# Mutating a minibinder against a YchJ-like protein

The target is a YchJ-like middle NTF2-like domain-containing protein from Chloroflexota.

Target sequence: MKLCPCHSGEPYQTCCQPYHNGQPPPTPEALMRSRYAAYALGKVGYVLKTEHPDSPRLKTDVAAFRKDLKWFCEHTEFVGLHILKQATTSLEQATVTFHAVLIQDGRDASFTERSLFEKVNGRWLYVKPVTGRAWGA

Starting binder: QPPFFFFFFSYLFFIIELRRTLKRLGFSDDEQEEIIDEARDKFFEVREEHEGESEDTVISFFFSVMRRLVRRYARKR

Co-folded model of the target and the binder:
């Protein structure tokens, strides 16, 4: 029996596997955990499928995005995940703040992100990180 | 007592935004890969050199790295 890579402490089969098999995650946290587990398992297609369709990352060049995701998954060890805060701003919009403990090619790649999630047609999707500064400014 | 290292700028975010910028500026696929390879090492250098600094300061250094890489490769054209 294999523990879920999302670090929930539950078996994969009863945690993220149903979502990887097509069941919609019922909450923003469940979606976030399922995406983390997908990264850890190299399930790039799941990460792409759960990205908001208006995401600049998808609109610019999905093939390039897929390549960068694949490289990231292949070179990164997903050591830990800690949920720090959750906030629902409306019925269809929420944020989740988390700390990811990562090692990439033997170096510390850990980070904290406040992620924006939106529900679109009944499914929670990842939108973008919410930062104090816009990238490219 | 906090068990976490807090760094507010992820590798994936940096690389994806850099590649988008390179595409907008018209770099070829081969040029993009070459620049991205160098940027990977620079990402960790900046993180190590600026550990504990503010998010704005660290982002400014990443912008500086990006600009230098772009200028250097543009001169090779």
């Amino acid at each position: 029996m294999k523990l879920c890579p999302c670090h929930s402490g539950e078996p994969y089969q009863t945690c993220c596997q149903p979502y990887h098999n097509g069941q919609p995650p019922p909450t923003p946290e469940a979606l976030m955990r399922s995406r983390y587990a997908a990264y850890a398992l190299g399930k790039v297609g799941y990460v792409l499928k759960t990205e908001h369709p208006d995401s600049p990352r998808l609109k610019t060049d999905v093939a390039a995005f897929r390549k960068d995701l694949k490289w990231f998954c292949e070179h990164t060890e997903f050591v830990g995940l800690h949920i720090l805060k959750q906030a629902t701003t409306s019925l269809e919009q929420a944020t989740v703040t988390f700390h990811a403990v990562l090692i990439q090619d033997g170096r510390d790649a850990s980070f904290t992100e406040r992620s924006l999630f939106e529900k679109v047609n009944g499914r929670w999707l990842y939108v973008k990180p919410v930062t104090g500064r816009a990238w490219g400014a | 007592q906090p068990p976490f290292f807090f760094f507010f700028f992820s590798y994936l975010f940096f690389i994806i935004e850099l590649r988008r910028t390179l595409k907008r500026l018209g770099f070829s696929d081969d040029e993009q890969e070459e620049i991205i390879d160098e940027a990977r090492d620079k990402f960790f250098e900046v993180r190590e050199e600026h550990e504990g600094e503010s998010e704005d300061t660290v982002i400014s250094f990443f912008f500086s790295v990006m600009r230098r890489l772009v200028r250097r490769y543009a001169r090779k054209r």

All structures here are computed, and every effect on binding is inferred from those models rather than measured.

## Round 1

Q: Binder loop residue Phe4 has no stable target contact, while Glu33 in helix 2 forms a salt bridge with target Lys67. Do Phe4→Ile and Glu33→Asp make the binder less effective?

A: No, it is predicted to be about equally effective, so the starting design remains the current lead. Ile4 stays unengaged, and Asp33 keeps the bridge, suggesting that a shorter acid suffices.

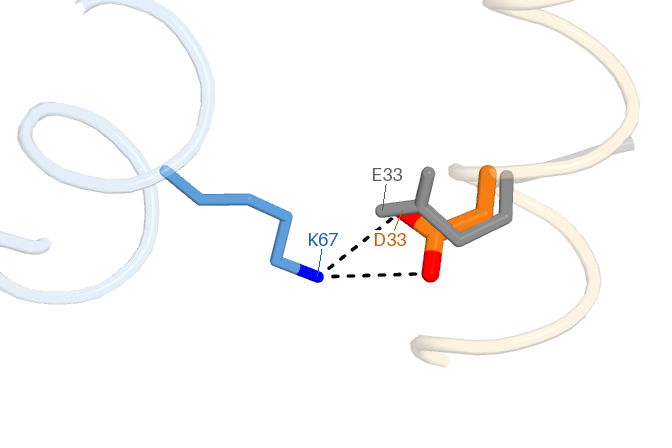
Glu33→Asp, with the old side chain in gray, the new one in orange and target Lys67 in blue. Each close-up shows one of several predicted models, with close polar atoms joined by dashes; the text counts only contacts that most of the models share.

## Round 2

Q: Binder Phe44 in helix 2 rests against target Gln104, Arg107 and Ala109, and Phe62 in helix 3 against target Trp135. Would Phe44→Tyr with Phe62→Leu strengthen the grip?

A: No, modelled binding stays roughly where it was, and neither is kept. Tyr44 retains the packing and adds a hydrogen bond to Gln104. However, Leu62 leaves Trp135, and binder Arg47 loses its hydrogen bond to the backbone of target Asp108. Gains and losses may cancel.

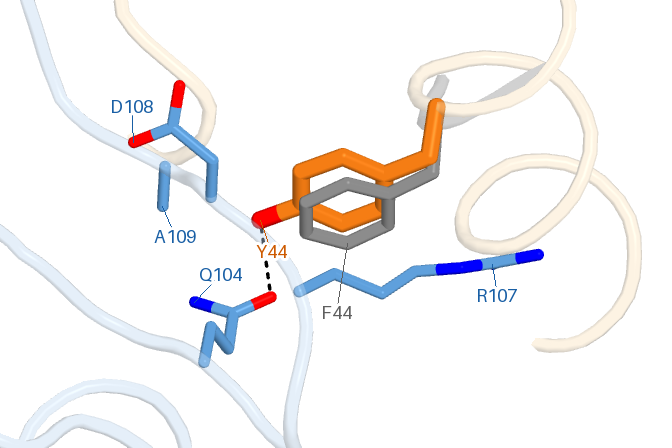
Phe44→Tyr beside target Gln104, Arg107, Asp108 and Ala109.

## Round 3

Q: Phe4→Asp changes the binder's unengaged loop position, and Phe44→Met removes the ring lying against target Gln104, Arg107 and Ala109. Keep, cut or indifferent?

A: Cut; predicted binding worsens. Asp4 finds no partner, and Met44 loses Gln104. The binder shifts, bringing its Phe9 against target Pro129 and Thr131 and its Leu12 against target Asp68. A flat ring may suit position 44 better than a flexible chain, though Asp4 could share the blame.

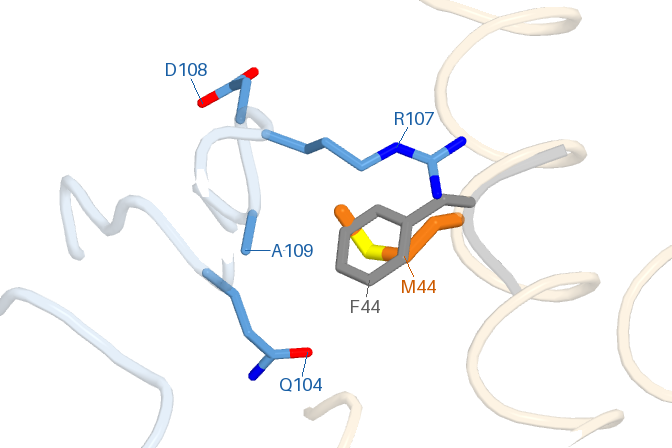
Phe44→Met beside target Gln104, Arg107, Asp108 and Ala109.

## Round 4

Q: Binder Ile16 in helix 1 touches target Arg57 and Phe65. Would the Ile16→Leu variant bind more weakly than the current lead, or more strongly?

A: Probably neither; the predictions are roughly equal, and Ile16 stays. Leucine keeps both partners and also reaches target Asp68. This patch seems to accept either branching pattern in a hydrophobic side chain of this size.

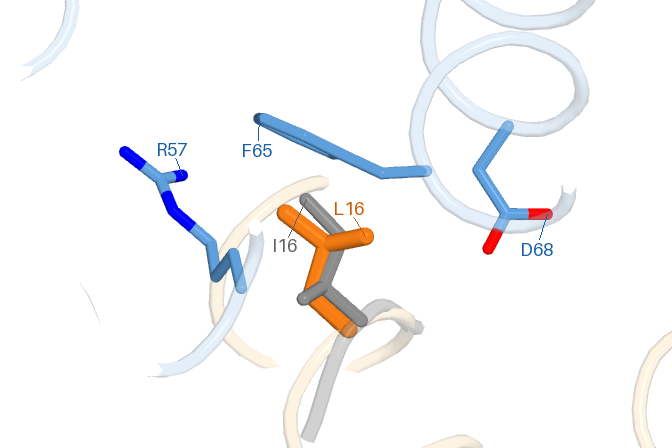
Ile16→Leu with target Arg57, Phe65 and Asp68.

## Round 5

Q: Binder Leu12 in helix 1 nestles among target Tyr39, Leu69 and Phe72, while Asp56 in helix 3 grazes target Arg133. Where does Leu12→Tyr with Asp56→Met land relative to the current lead?

A: Far below it in predicted binding, so both are dropped. The variant cannot be placed reliably on the target, leaving its contacts unknown. A larger ring with a polar hydroxyl plausibly fits poorly in leucine's hydrophobic niche, but the effect of Met56 cannot be separated out.

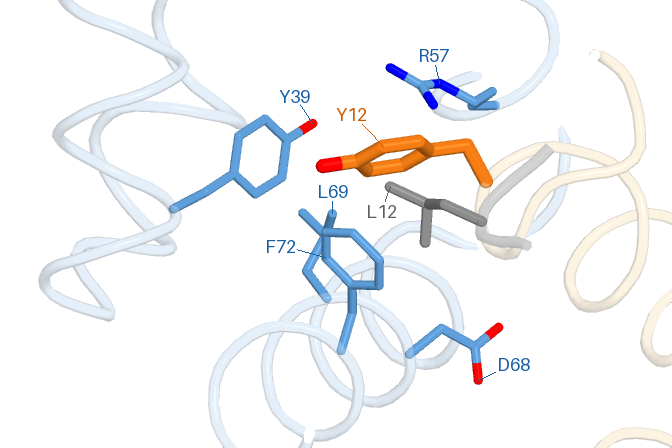
Leu12→Tyr with target Tyr39, Arg57, Asp68, Leu69 and Phe72.

## Round 6

Q: Binder Arg19 in helix 1 lies against target Asp68 and forms a salt bridge with it, but also sits near the positive target Lys67. With Arg19→Thr, does the binder become less sticky?

A: Yes, it is predicted to be far less sticky, and Arg19 stays. No trustworthy bound arrangement emerges. Short, neutral threonine cannot replace the bridge, which probably matters more than any repulsion from Lys67. Its branching near the backbone may also unsettle the helix.

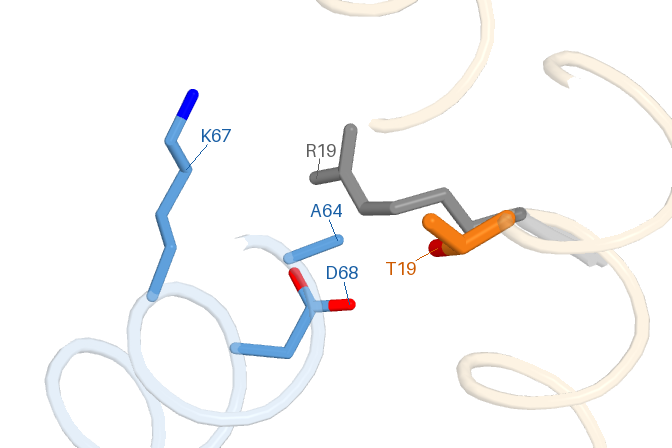
Arg19→Thr, with the variant overlaid on the earlier design's pose, near target Ala64, Lys67 and Asp68.

## Round 7

Q: Binder Phe63 in helix 3 makes no lasting contact with the target. Does Phe63→Val render the binder less effective?

A: No, it is about equally effective in the model, and the mutation is set aside. Val63 is likewise unengaged, so the interface appears not to need a large ring here.

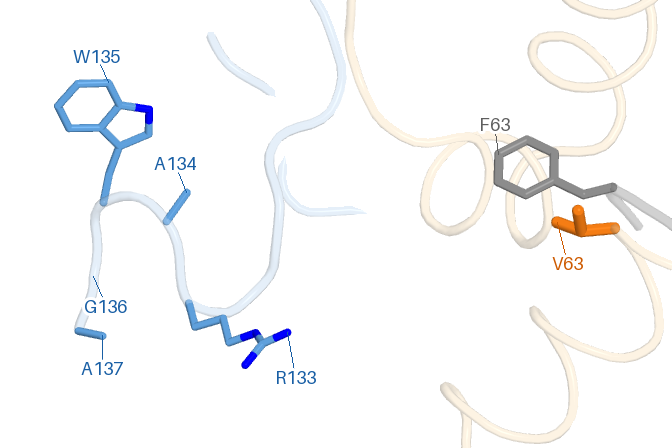
Phe63→Val with the target stretch from Arg133 to Ala137.

## Round 8

Q: Phe63→Leu puts a different aliphatic side chain at that same unengaged binder position. Would it tighten the grip on the target?

A: No, computed binding hardly moves, and Phe63 remains. Leu63 reaches target Trp135, and binder Leu12 picks up target Asp68. Added contacts evidently need not add up to a better interface.

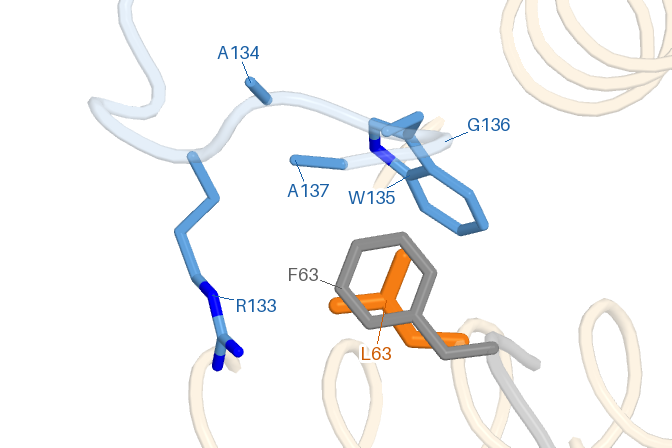
Phe63→Leu with target Trp135 and its neighbours from Arg133 to Ala137.

## Round 9

Q: Binder loop residue Phe9 leans on target Trp135, while binder Phe63 has no regular partner. What is the call on Phe9→Tyr with Phe63→Val: keep, cut or indifferent?

A: Cut; binding is expected to worsen. The binder repositions, with Tyr9 against target Arg57, Tyr126 and Pro129. Binder Phe8, Phe13 and Ile15 gain contacts, but binder Ser10 loses target Phe111, and binder Tyr11 loses target Trp71 and Gln104. Since Val63 alone is neutral, the new hydroxyl, or the combination, may favor a poorer seating.

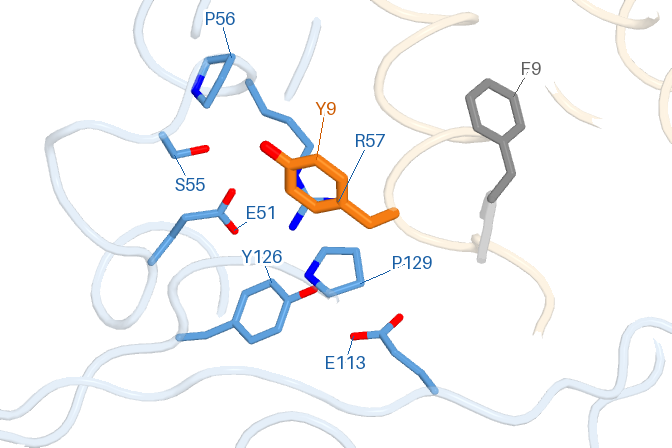
Phe9→Tyr, with the old binder overlaid on the new pose, near target residues including Arg57, Tyr126 and Pro129.

## Round 10

Q: Binder Glu17 in helix 1 has no persistent target contact. Would the Glu17→Trp variant be a weaker or a stronger binder than the current lead?

A: Most likely weaker, by prediction, so Glu17 stays. Trp17 gains no stable partner, and binder Lys23 loses its packing against target Asp61. The bulky ring may disturb the helix's placement indirectly, though the contacts explain little.

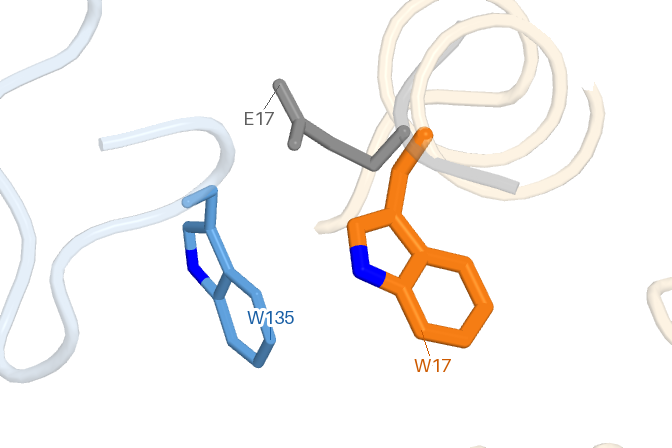
Glu17→Trp with target Trp135.

## Round 11

Q: Binder loop residue Phe8 sits against target Thr112, the residue whose backbone hydrogen-bonds to that of binder Phe7. Where does Phe8→Ala land relative to the current lead?

A: Above it in predicted binding, and this variant becomes the current lead. Ala8 only brushes Thr112, so new contacts do not explain the gain. Perhaps a smaller side chain lets this phenylalanine-rich loop settle more easily.

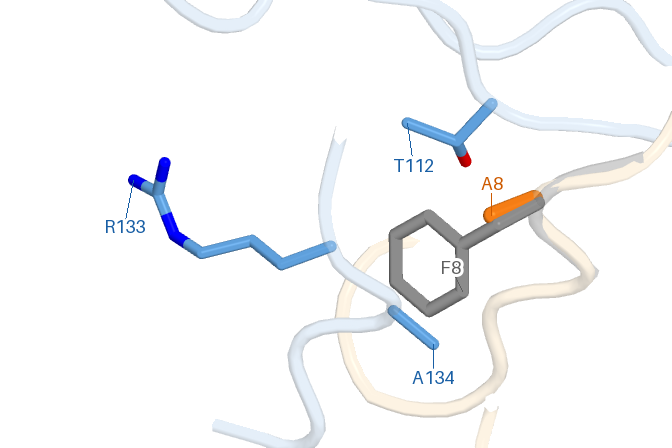
Phe8→Ala with target Thr112, Arg133 and Ala134.

## Round 12

Q: Binder Phe13 in helix 1 contacts target Pro129, and Glu45 in helix 2 just skims target Arg107. With Phe13→Ser and Glu45→Asp, does the binder lose stickiness?

A: No, it is modelled as stickier, and both mutations join Ala8 in the current lead. Ser13 gives up Pro129, Asp45 forms a salt bridge with Arg107, and binder Ile15 now meets target Asp68. The shorter acid may place its charge better, or losing the ring may help helix 1 settle; neither mutation can be credited alone.

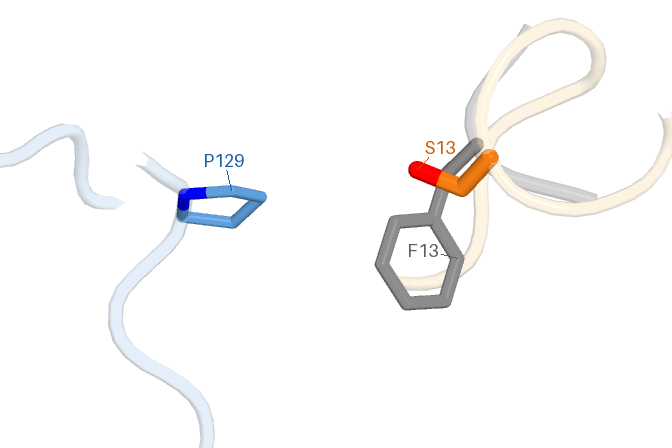
Phe13→Ser with target Pro129.

## Round 13

Q: Neither Asp29 in binder helix 2 nor Val70 in helix 3 engages the target consistently. Are Asp29→Glu and Val70→Ser a case for keeping, cutting or indifference?

A: Indifference; computed binding is flat, and the current lead stands. Both new residues remain off the interface, which probably explains why a longer acid and a more polar side chain matter so little.

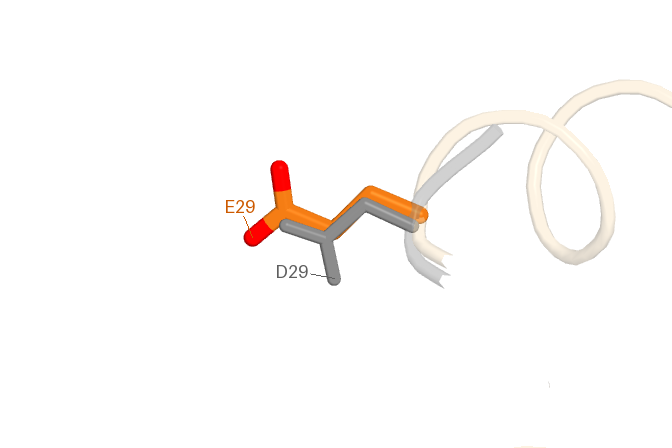
Asp29→Glu, with no target residue near enough to show.

## Round 14

Q: Binder Lys23 in helix 1 touches target Asp61 and pairs with its charge, while Arg40 in helix 2 lies against target Trp71. Would Lys23→Leu with Arg40→Lys make binding weaker or stronger?

A: Weaker, the prediction suggests, and both are discarded. Leu23 still touches Asp61 but cannot form the salt bridge. Lys40 keeps Trp71, and binder Arg19 gains target Ala64. The lost charge pair is the likeliest cause, although Lys40 may contribute.

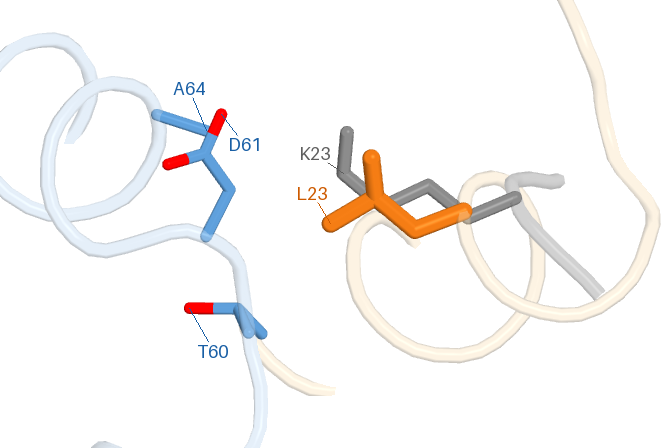
Lys23→Leu with target Thr60, Asp61 and Ala64.

## Round 15

Q: Pro2, in the binder's N-terminal loop, has no settled target contact. Where does Pro2→Lys stand against the current lead?

A: On par in the model, so Pro2 stays. Lys2 finds no lasting partner either, suggesting that a positive charge offers little at this end of the chain.

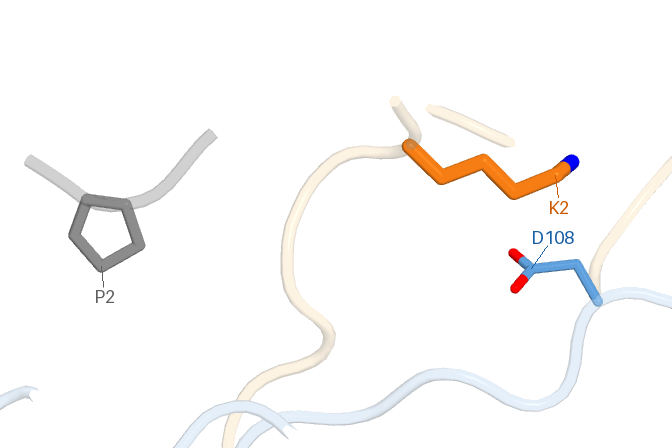
Pro2→Lys, with the old binder overlaid on the new pose, and target Asp108.

## Round 16

Q: In the current lead, neither loop residue Phe9 nor Ile36 in helix 2 holds a stable target contact. Do Phe9→Tyr and Ile36→Val make the binder less effective?

A: No, it is predicted to be about as effective, and neither is carried forward. Tyr9 meets target Trp135, Val36 stays unengaged, and binder Lys23 loses its packing against target Asp61. The contrast with round 9 suggests that the effect of Tyr9 depends on the surrounding sequence.

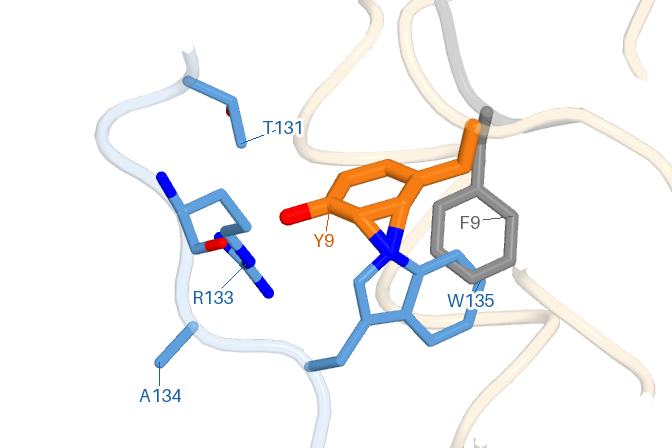
Phe9→Tyr with target Thr131, Arg133, Ala134 and Trp135.

## The resulting design

The best design carries Phe8→Ala, Phe13→Ser and Glu45→Asp. It is predicted to bind far better than the starting binder, with a confidently modelled interface.

Final sequence: QPPFFFFAFSYLSFIIELRRTLKRLGFSDDEQEEIIDEARDKFFDVREEHEGESEDTVISFFFSVMRRLVRRYARKR

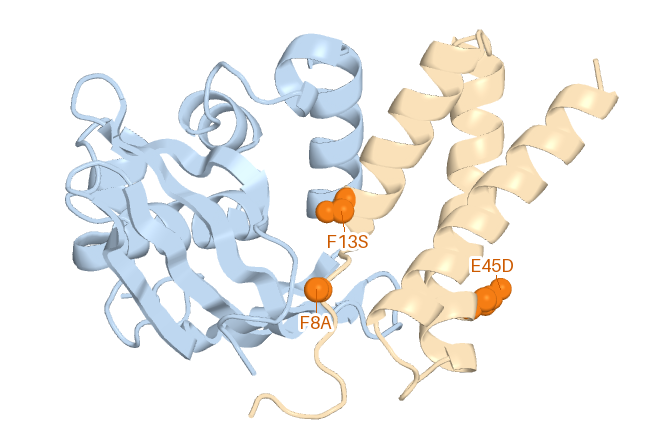
The whole final complex, with the target pale blue, the binder pale orange and the side chains that differ from the start as orange spheres.

## What this target wants from a binder

The predictions favor a hydrophobic center on binder helix 1. Tyr11 lies against target Trp71, Phe72 and Gln104, and Leu12 fits among target Tyr39, Leu69 and Phe72. Position 16 takes isoleucine or leucine against target Arg57 and Phe65. On helix 2, an aromatic ring at position 44 appears to suit target Gln104, Arg107 and Ala109.

Around this center, the models favor complementary charges. Binder Arg19, Lys23 and Arg47 pair with target Asp68, Asp61 and Asp108, respectively. Either acid at binder position 33 meets target Lys67, while binder Asp41, Asp45 and Glu48 gather around target Arg107. In the binder's loop, Phe7 bonds through its backbone to target Thr112, and alanine is preferred to phenylalanine at position 8. Serine serves at position 13, at least alongside Asp45.

The predictions argue against threonine at binder position 19 and tryptophan at 17. Paired mutations also cast doubt on tyrosine at 12, leucine at 23 and methionine at 44. Extra packing against target Trp135 brings no clear predicted benefit, so the better prospect is to preserve the snug hydrophobic center and the salt bridges around it.